# Swapping side chains in a minibinder for purine nucleoside phosphorylase

The target was purine nucleoside phosphorylase.

Target sequence: MFGLSATWQSIQGVGTLSTTRDGGVSKPPFDSLNLGLHVGDNSQDVLNNRARVNAHFPKPAIWLNQVHSADVITVDERFDPNQTLTADALYTQLRNQPLAIMTADCLPILLSSSDGQEVAAIHAGWRGLEQGVINNTLACFKNAPSNIHAWLGPAIGANQFQVGQEVVELFTANNPLMHSAFKAQNNEKYLADIYLIATILLNQQGVINISGGEHCTVSQANLFFSYRRDGQTGRMASLIWRK

Starting binder: VIVDLDRAADSSDDERAFRYFFALYPIILKQLPEEERGKIRFRFKGKIRTFSEMLKLRGMTEQEYKDLFGI

Structure prediction before any mutation:
């Protein structure tokens, strides 16, 4: 059981992979398929785990230094693989070039045009969503949003993602439909549906073909790493490539 | 256009799926040309349903919907 894939029935020539925690060599608390170099795991174990994932691809994946920004890197024929890559989304038209996004609760979003010629991957925490990482990534596409498909990978679920009132205010101040993504609890705390937040933002940009969003990384501890649940832990990756 | 509400499924109740239904329908309606608006469908509990069928499942009349959302 290596991972999940997007269920895009109408898109040819695009591969996807979203890893689970299983199938690697890392030891607790990173057991076992940790793909994050920055989380305190043994770096040789992480490199071994990444090699197992890369064995599924025609060339090595591009990894980011993710900082919860709204920044997007375009990978084209002029791309310099030796530079430090600080961003929270990747876009490419290149064939056989996997793009990787790491998560442990934040939302991975994979995007493909209907013709399979443009792909992107987004690391979407609530800060990046609020700052417009979806909008910035969609702006890279030459296809109209109606021809873009989104798959929402495993993230913290709506019954677990507790946030404060300040987060609710940020999303709802100029977008009243966002109230539907938050459910009041006690003491000025709310449960956020990060999948609905992203769906609203995607739909408002004209992306209607949306799938995924049925998992909870916190509740499904046997499948997923979760920072909210465990603190120090590993990272899953979600990857997309043109074939 | 099929809006997939089953990705919001909860085996114990339908509340999350209906949150999606009410939040997304007005957005998608605005994104479509007028001749396509009657073709919006919803995947819910394994079946493809019309807007009117979704309201009926919620126990809401079309007049109640208009009063609440001002379509």
């Amino acid at each position: 059981m290596f991972g999940l894939s997007a269920t895009w029935q109408s898109i040819q020539g695009v591969g996807t992979l979203s890893t689970t925690r299983d199938g690697g060599v890392s030891k607790p608390p990173f057991d076992s398929l940790n793909l994050g170099l920055h989380v305190g795991d043994n770096s040789q174990d992480v490199l071994n785990n990444r090699a197992r994932v890369n064995a599924h691809f025609p060339k090595p994946a591009i990894w980011l230094n993710q900082v919860h920004s709204a920044d997007v890197i375009t990978v084209d024929e002029r791309f310099d693989p030796n530079q430090t890559l600080t961003a929270d989304a990747l876009y490419t038209q290149l064939r056989n070039q996997p793009l990787a996004i790491m998560t442990a609760d934040c939302l991975p979003i994979l995007l493909s045009s209907s013709d399979g010629q443009e792909v992107a991957a987004i690391h979407a925490g609530w800060r990046g969503l609020e700052q417009g990482v979806i909008n910035n990534t969609l702006a890279c596409f030459k296809n109209a949003p109606s021809n873009i498909h989104a798959w929402l990978g495993p993230a913290i679920g709506a019954n677990q993602f507790q946030v404060g009132q300040e987060v609710v205010e940020l999303f709802t101040a100029n977008n009243p439909l966002m109230h539907s993504a938050f459910k009041a609890q006690n003491n000025e705390k709310y449960l956020a549906d990060i999948y609905l937040i992203a769906t609203i933002l995607l739909n408002q940009q004209g992306v209607i073909n949306i799938s995924g969003g049925e998992h909870c990384t916190v509740s499904q501890a046997n499948l997923f790493f979760s920072y909210r649940r465990d603190g120090q832990t590993g990272r899953m990756a979600s990857l997309i490539w043109r074939k | 256009v099929i809006v997939d509400l089953d990705r919001a499924a909860d085996s114990s109740d339908d509340e999350r799926a209906f949150r999606y239904f009410f939040a997304l329908y007005p957005i998608i309606l605005k994104q479509l040309p007028e001749e396509e608006r009657g073709k919006i469908r919803f995947r819910f509990k394994g079946k493809i349903r019309t807007f009117s069928e979704m309201l009926k499942l919620r126990g809401m009349t079309e007049q109640e919907y208009k009063d609440l959302f001002g379509i």

Every structure and binding change here came from a model judging predicted interfaces, and none was measured.

## 1. R7L, L24P, L32I

This mutant ranked far lower than the starting design, which remained the incumbent. The binder could no longer be placed reliably. Its R7 had hydrogen-bonded to target T199, while L24, in its first helix, had rested against target L196, T199 and I200. Leucine cannot supply that bond and proline tends to break helices, so either swap could have been responsible. L32 had only grazed the target.

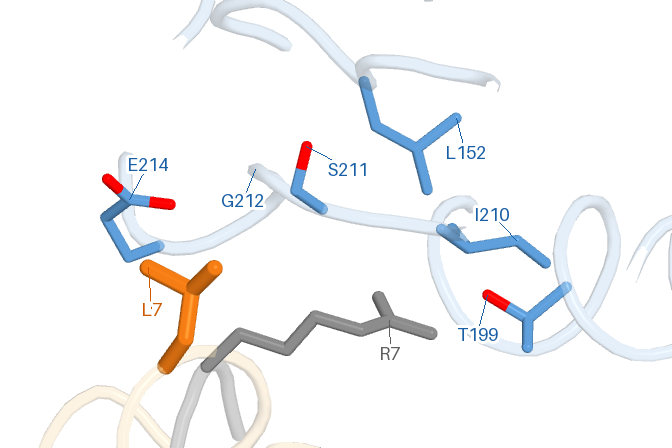
R7L overlaid on the earlier pose near target T199, S211 and G212, with the old side chain gray, the new one orange and target residues blue. Dashes in these pictures mark polar contacts in a single prediction; the description keeps to bonds found in a majority of the models.

## 2. A23V, E36D

The modelled interface deteriorated sharply with these swaps. Binder A23 had only brushed the target; valine settled against target L177, S180 and L196, but binder I28 lost its contact with target N203. The branched side chain may have shifted the helix. Position 36 made no lasting contact with either acid.

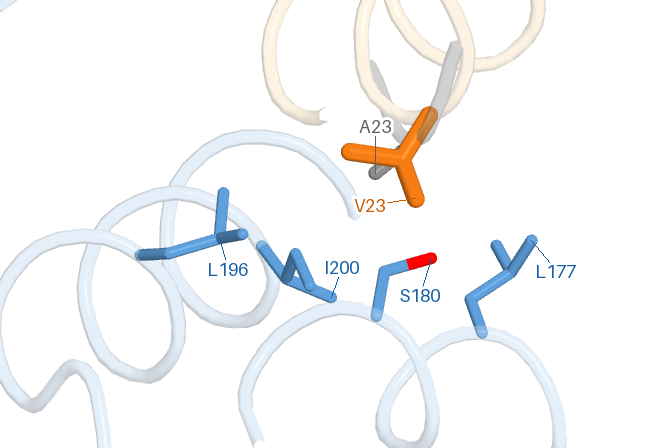
A23V beside target L177, S180, L196 and I200.

## 3. A9P, I28L

This pair ranked higher and became the incumbent. Proline gave binder loop position 9 a new contact with target E214 and may have stiffened the loop. In the helix, leucine at 28 lay against target I208 instead of N203, a plausibly better hydrophobic match. Neither swap was tested alone.

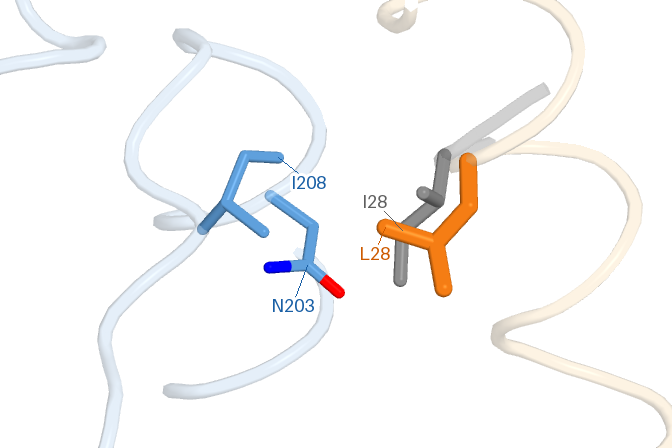
I28L with target N203 and I208.

## 4. D13N, A23M, L24A

The mutant ranked much lower, with no dependable pose. Binder A23 and L24 had covered the hydrophobic patch around target I200. Methionine may have crowded it at one position while alanine left it bare at the next. Binder D13 had scarcely reached target N159.

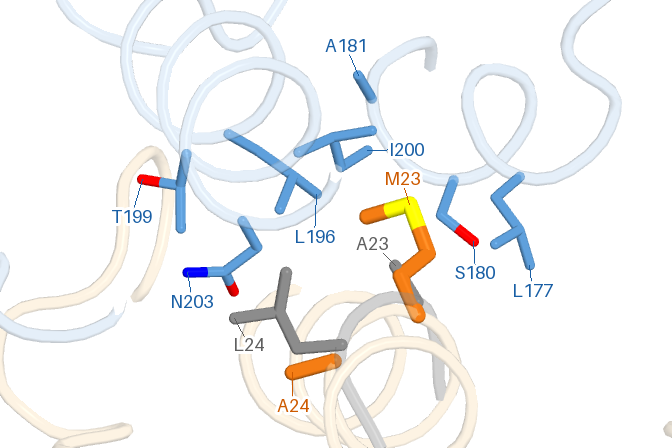
A23M and L24A overlaid on the earlier pose near target L196, T199 and I200.

## 5. R16F, R19Q, Q31M

These swaps ranked far below the incumbent and left the placement uncertain. Binder R16 had formed a salt bridge with target D193, R19 had leaned on target S180 and K183, and Q31 had hydrogen-bonded to the backbone of target Q204. Phenylalanine and methionine could not reproduce those polar links, a likely cost.

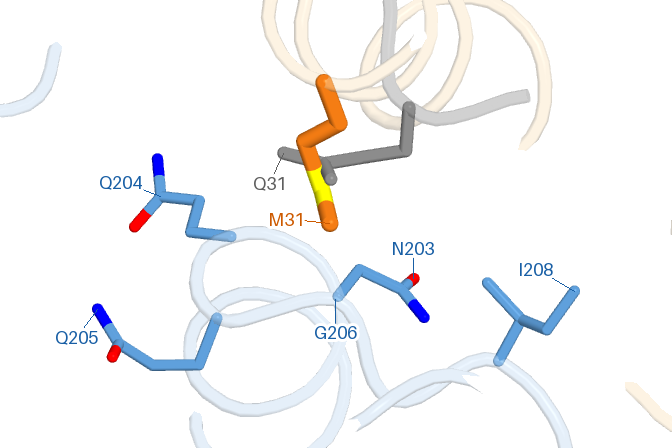
Q31M near target N203, Q204 and G206.

## 6. A23P, I27V

Here the modelled interface deteriorated, though a pose survived. Proline at binder position 23 added contacts with target L177 and S180, but probably strained the helix. Valine, one carbon smaller than isoleucine, kept position 27 against target N203 and Q204 while losing L177 and I200.

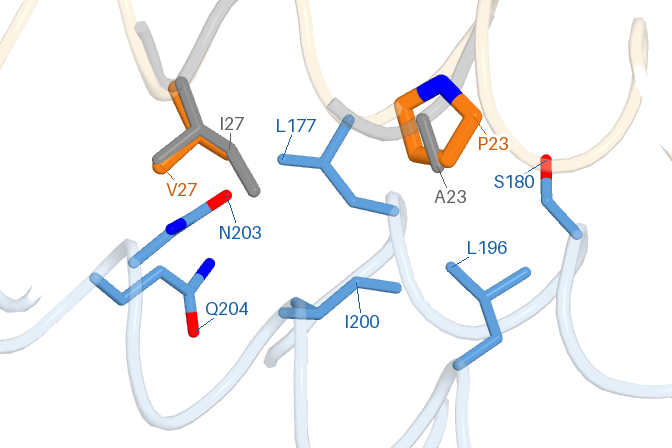
I27V and A23P facing target L177, S180, I200, N203 and Q204.

## 7. V3I, R7F, I27A

This combination ranked far lower, and the model could not settle on a pose. Phenylalanine removed the side chain through which binder R7 had bonded to the backbone of target G212. Alanine was probably too short to cover the surface I27 had spanned. V3, in a binder strand, had had no consistent target partner.

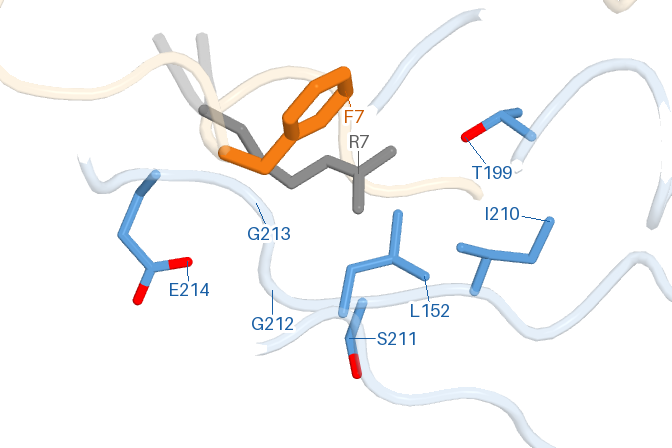
R7F near target S211, G212 and E214.

## 8. P9I, I27L, L32F

A steep fall in rank followed these swaps, and no trustworthy pose emerged. The binder gave up the proline that had touched target E214, changed the branching at 27 and added bulk at 32, near target I208. All three remained nonpolar, suggesting that shape mattered as well as hydrophobicity.

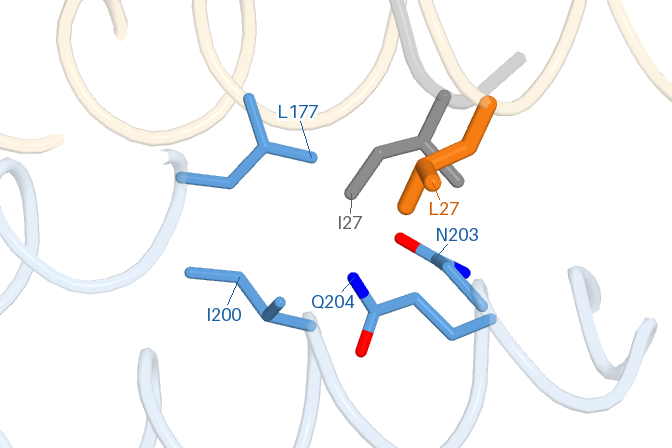
I27L beside target L177, I200, N203 and Q204.

## 9. R16L, P26A, I27V

The mutant ranked well below the incumbent, a large drop, and lacked a convincing pose. Leucine could not replace binder R16's salt bridge to target D193, and valine shortened the side chain at 27. P26 had made only glancing contact with target L177, so the contacts said little about that swap.

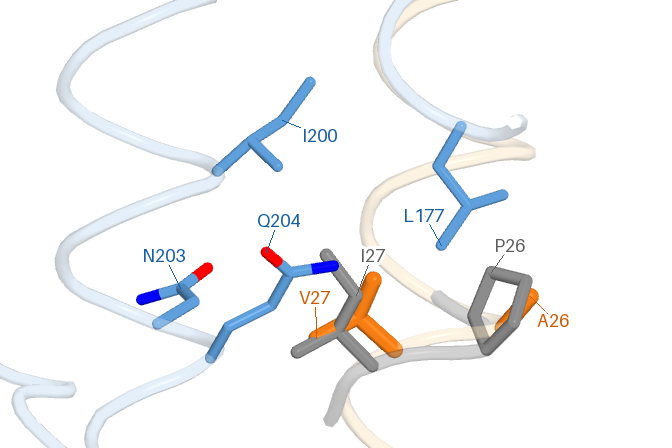
I27V and P26A overlaid on the earlier pose near target L177, I200, N203 and Q204.

## 10. R16L, I27A

This pair also ranked far lower, again without reliable placement. It removed the binder's charge opposite target D193 and most of the side chain lying across target L177 and I200. Weakening two separate anchors along the helix probably left too little to position it.

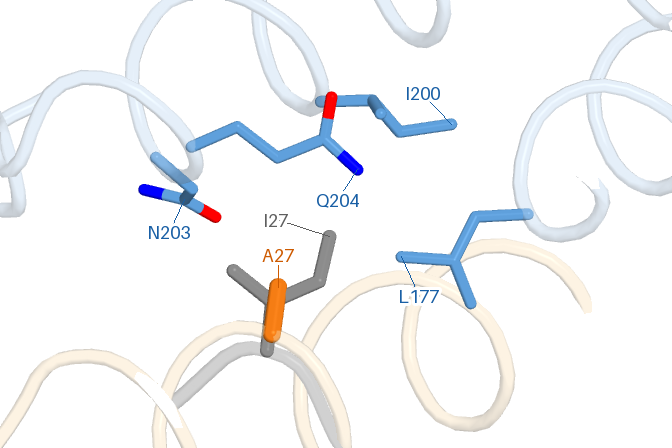
I27A opposite target L177, I200, N203 and Q204.

## 11. D13V, Y20D, A23V

The modelled interface deteriorated severely, leaving no credible pose. Binder Y20 had hydrogen-bonded to target D193 and the L196 backbone, and rested on both residues. Aspartate would put a negative charge near D193, probably an unfavorable pairing. The swap at 13 concerned a marginal contact, and A23V had already appeared in a lower-ranked mutant.

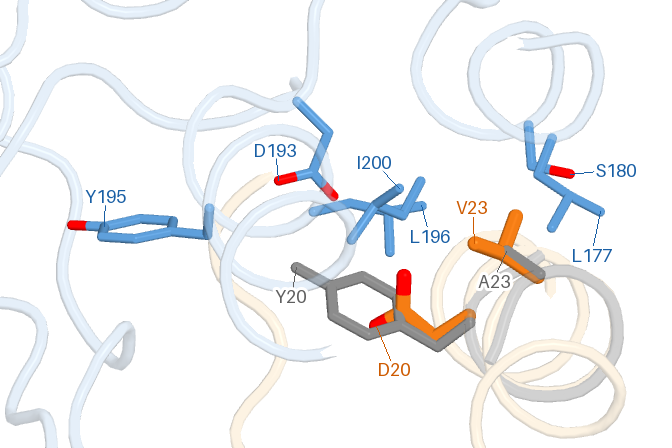
Y20D and A23V overlaid on the earlier pose near target D193, L196 and I200.

## 12. R7F, Q31R, L68D

Although it kept a pose, this mutant ranked much lower. Binder positions 7 and 31 lost their hydrogen bonds to the backbones of target G212 and Q204, and the replacements merely skimmed the surface. Binder L24 also slipped off target L196. Position 68 had no stable target contact before or after, though a charge there might have disturbed the binder's fold.

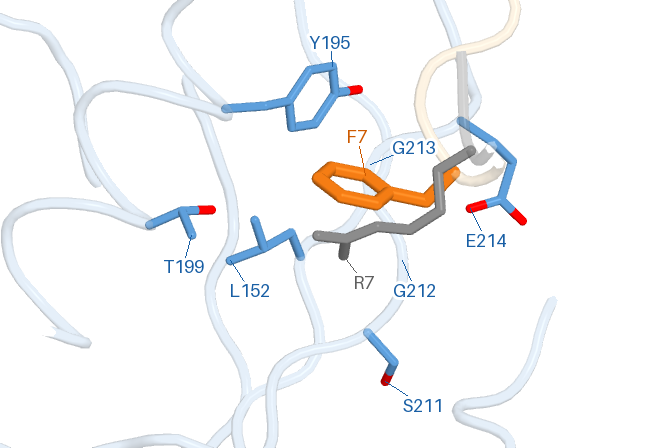
R7F beside target G212, G213 and E214.

## 13. D10G, Y20R

These swaps ranked far lower, and the pose became unreliable. Arginine replaced the binder tyrosine bonded to target D193 and L196, while glycine may have loosened a binder loop that had only brushed target N159. Since arginine could in principle pair with D193, the contacts did not explain the drop.

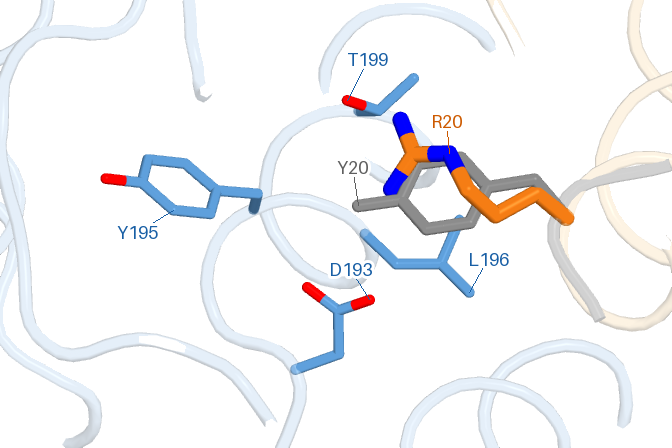
Y20R near target D193, Y195 and L196.

## 14. Y20L, Q31M

With this pair the modelled interface deteriorated greatly, and placement was doubtful. Both swaps put nonpolar side chains where the binder had made hydrogen bonds, to target D193 and L196 from position 20 and to target Q204 from 31. Hydrophobic contact apparently could not compensate.

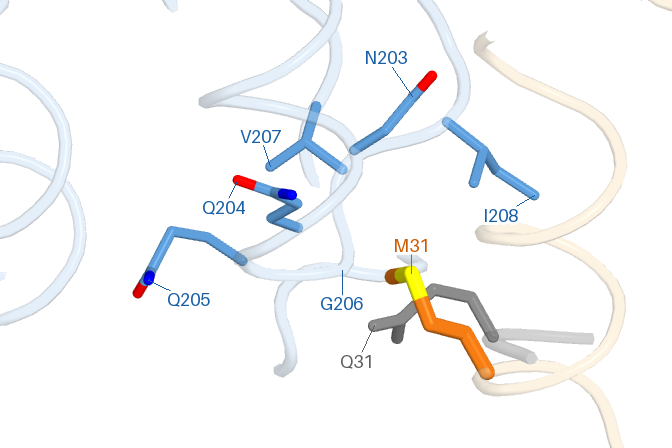
Q31M beside target N203, Q204 and G206.

## 15. A8F, Y20R, I27V

The modelled interface improved, and all three swaps were carried forward. Phenylalanine brought binder loop position 8 against target Y195, ring to ring. R20 formed a salt bridge with target D193, which R16 relinquished, and still touched target L196. V27 retained only target N203 and Q204. Meanwhile, binder P9 gained target Y195 and C216, and D13 bonded to target N159. Y20R and I27V had each appeared in lower-ranked mutants, so their value seemingly depended on the accompanying swaps.

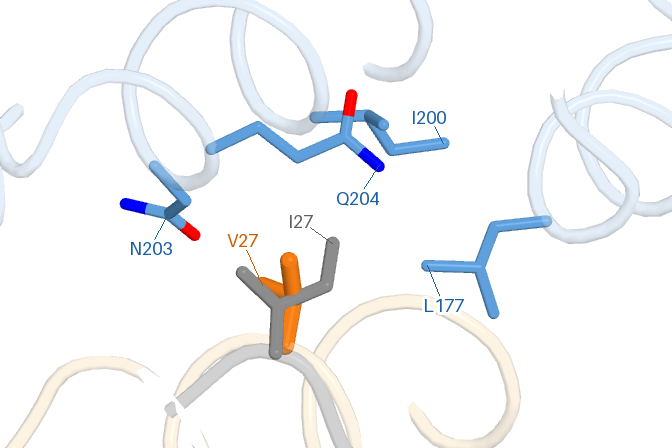
I27V with target L177, I200, N203 and Q204.

## 16. V27S, L32W

This mutant ranked far beneath the new incumbent and had no secure pose. Serine offered less surface than binder V27 had presented to target N203 and Q204. Tryptophan may have been too large where L32 now rested on target I208.

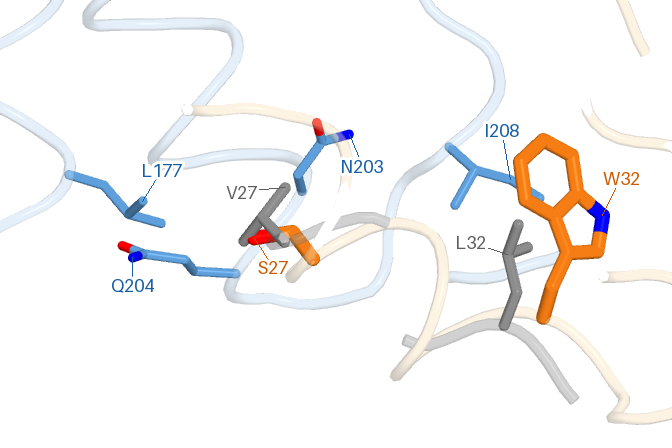
V27S and L32W near target N203, Q204 and I208.

## 17. R20Y, V27I

Reverting these two positions ranked much lower. Binder Y20 and I27 recovered their old contacts, and R16 regained target D193. However, the binder's loop lost contacts between R7 and target S211, P9 and target C216, and D13 and target N159. F8 was still present, so it alone could not account for the earlier gain. R20, V27 or both probably helped seat that loop.

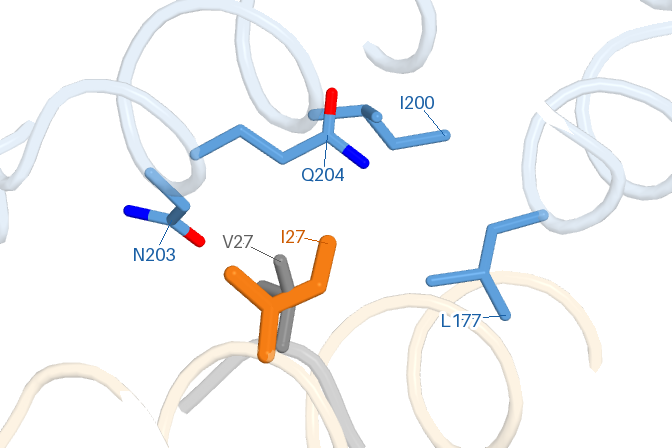
V27I facing target L177, I200, N203 and Q204.

## 18. E15D, P26A, L29A

This mutant ranked higher and replaced the incumbent. The shorter acid at binder position 15 preserved the salt bridge to target K183. A26 sat against target L177, which proline had only grazed, and may have made the helix more regular. Position 29 stayed off the target. Binder L28 gained target N203 while L24 lost target I200. No swap was isolated, so none could take individual credit.

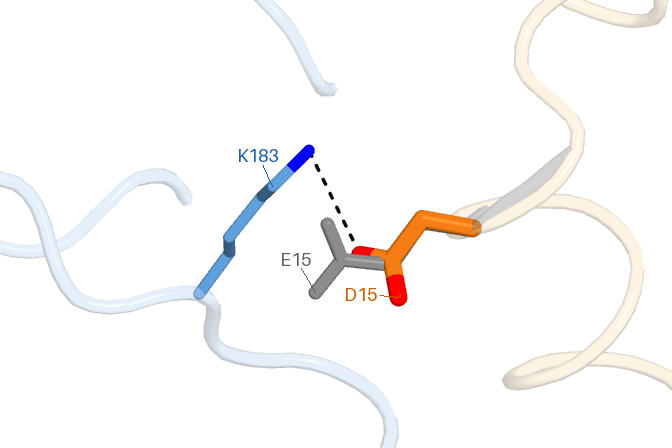
E15D beside target K183.

## What the target wants

Mutant 18 was the best design overall, ranking far higher than the start with a confidently predicted interface. It carried A8F, A9P, E15D, Y20R, P26A, I27V, I28L and L29A.

Final binder: VIVDLDRFPDSSDDDRAFRRFFALYAVLAKQLPEEERGKIRFRFKGKIRTFSEMLKLRGMTEQEYKDLFGI

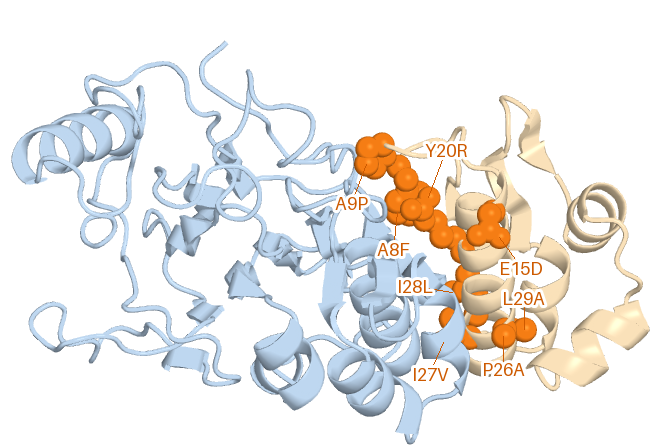
The final complex, with the target pale blue, the binder pale orange and side chains that differ from the start as orange spheres.

The predictions favored a binder helix with a nonpolar face: small A23 and A26 against target L196, I200 and L177, L24 on target L196 and T199, V27 on target N203 and Q204, and L28 reaching target I208.

Around that face they favored polar partners: binder R20 for target D193, acids at 13 and 15 for target K183, R16 and R19 for nearby target backbone, and Q31 for the backbone of target Q204. In the binder's loop, R7 bonded to target G212, while aromatic F8 and rigid P9 covered target Y195.

The predictions disfavored mutants that enlarged A23, replaced L24 or L32, cut position 27 to alanine or serine, put an acid or leucine at 20, or gave up R7, R16 or Q31. Because swaps always came in groups, these preferences were inferred from combinations, and the same swap could fare differently in different company.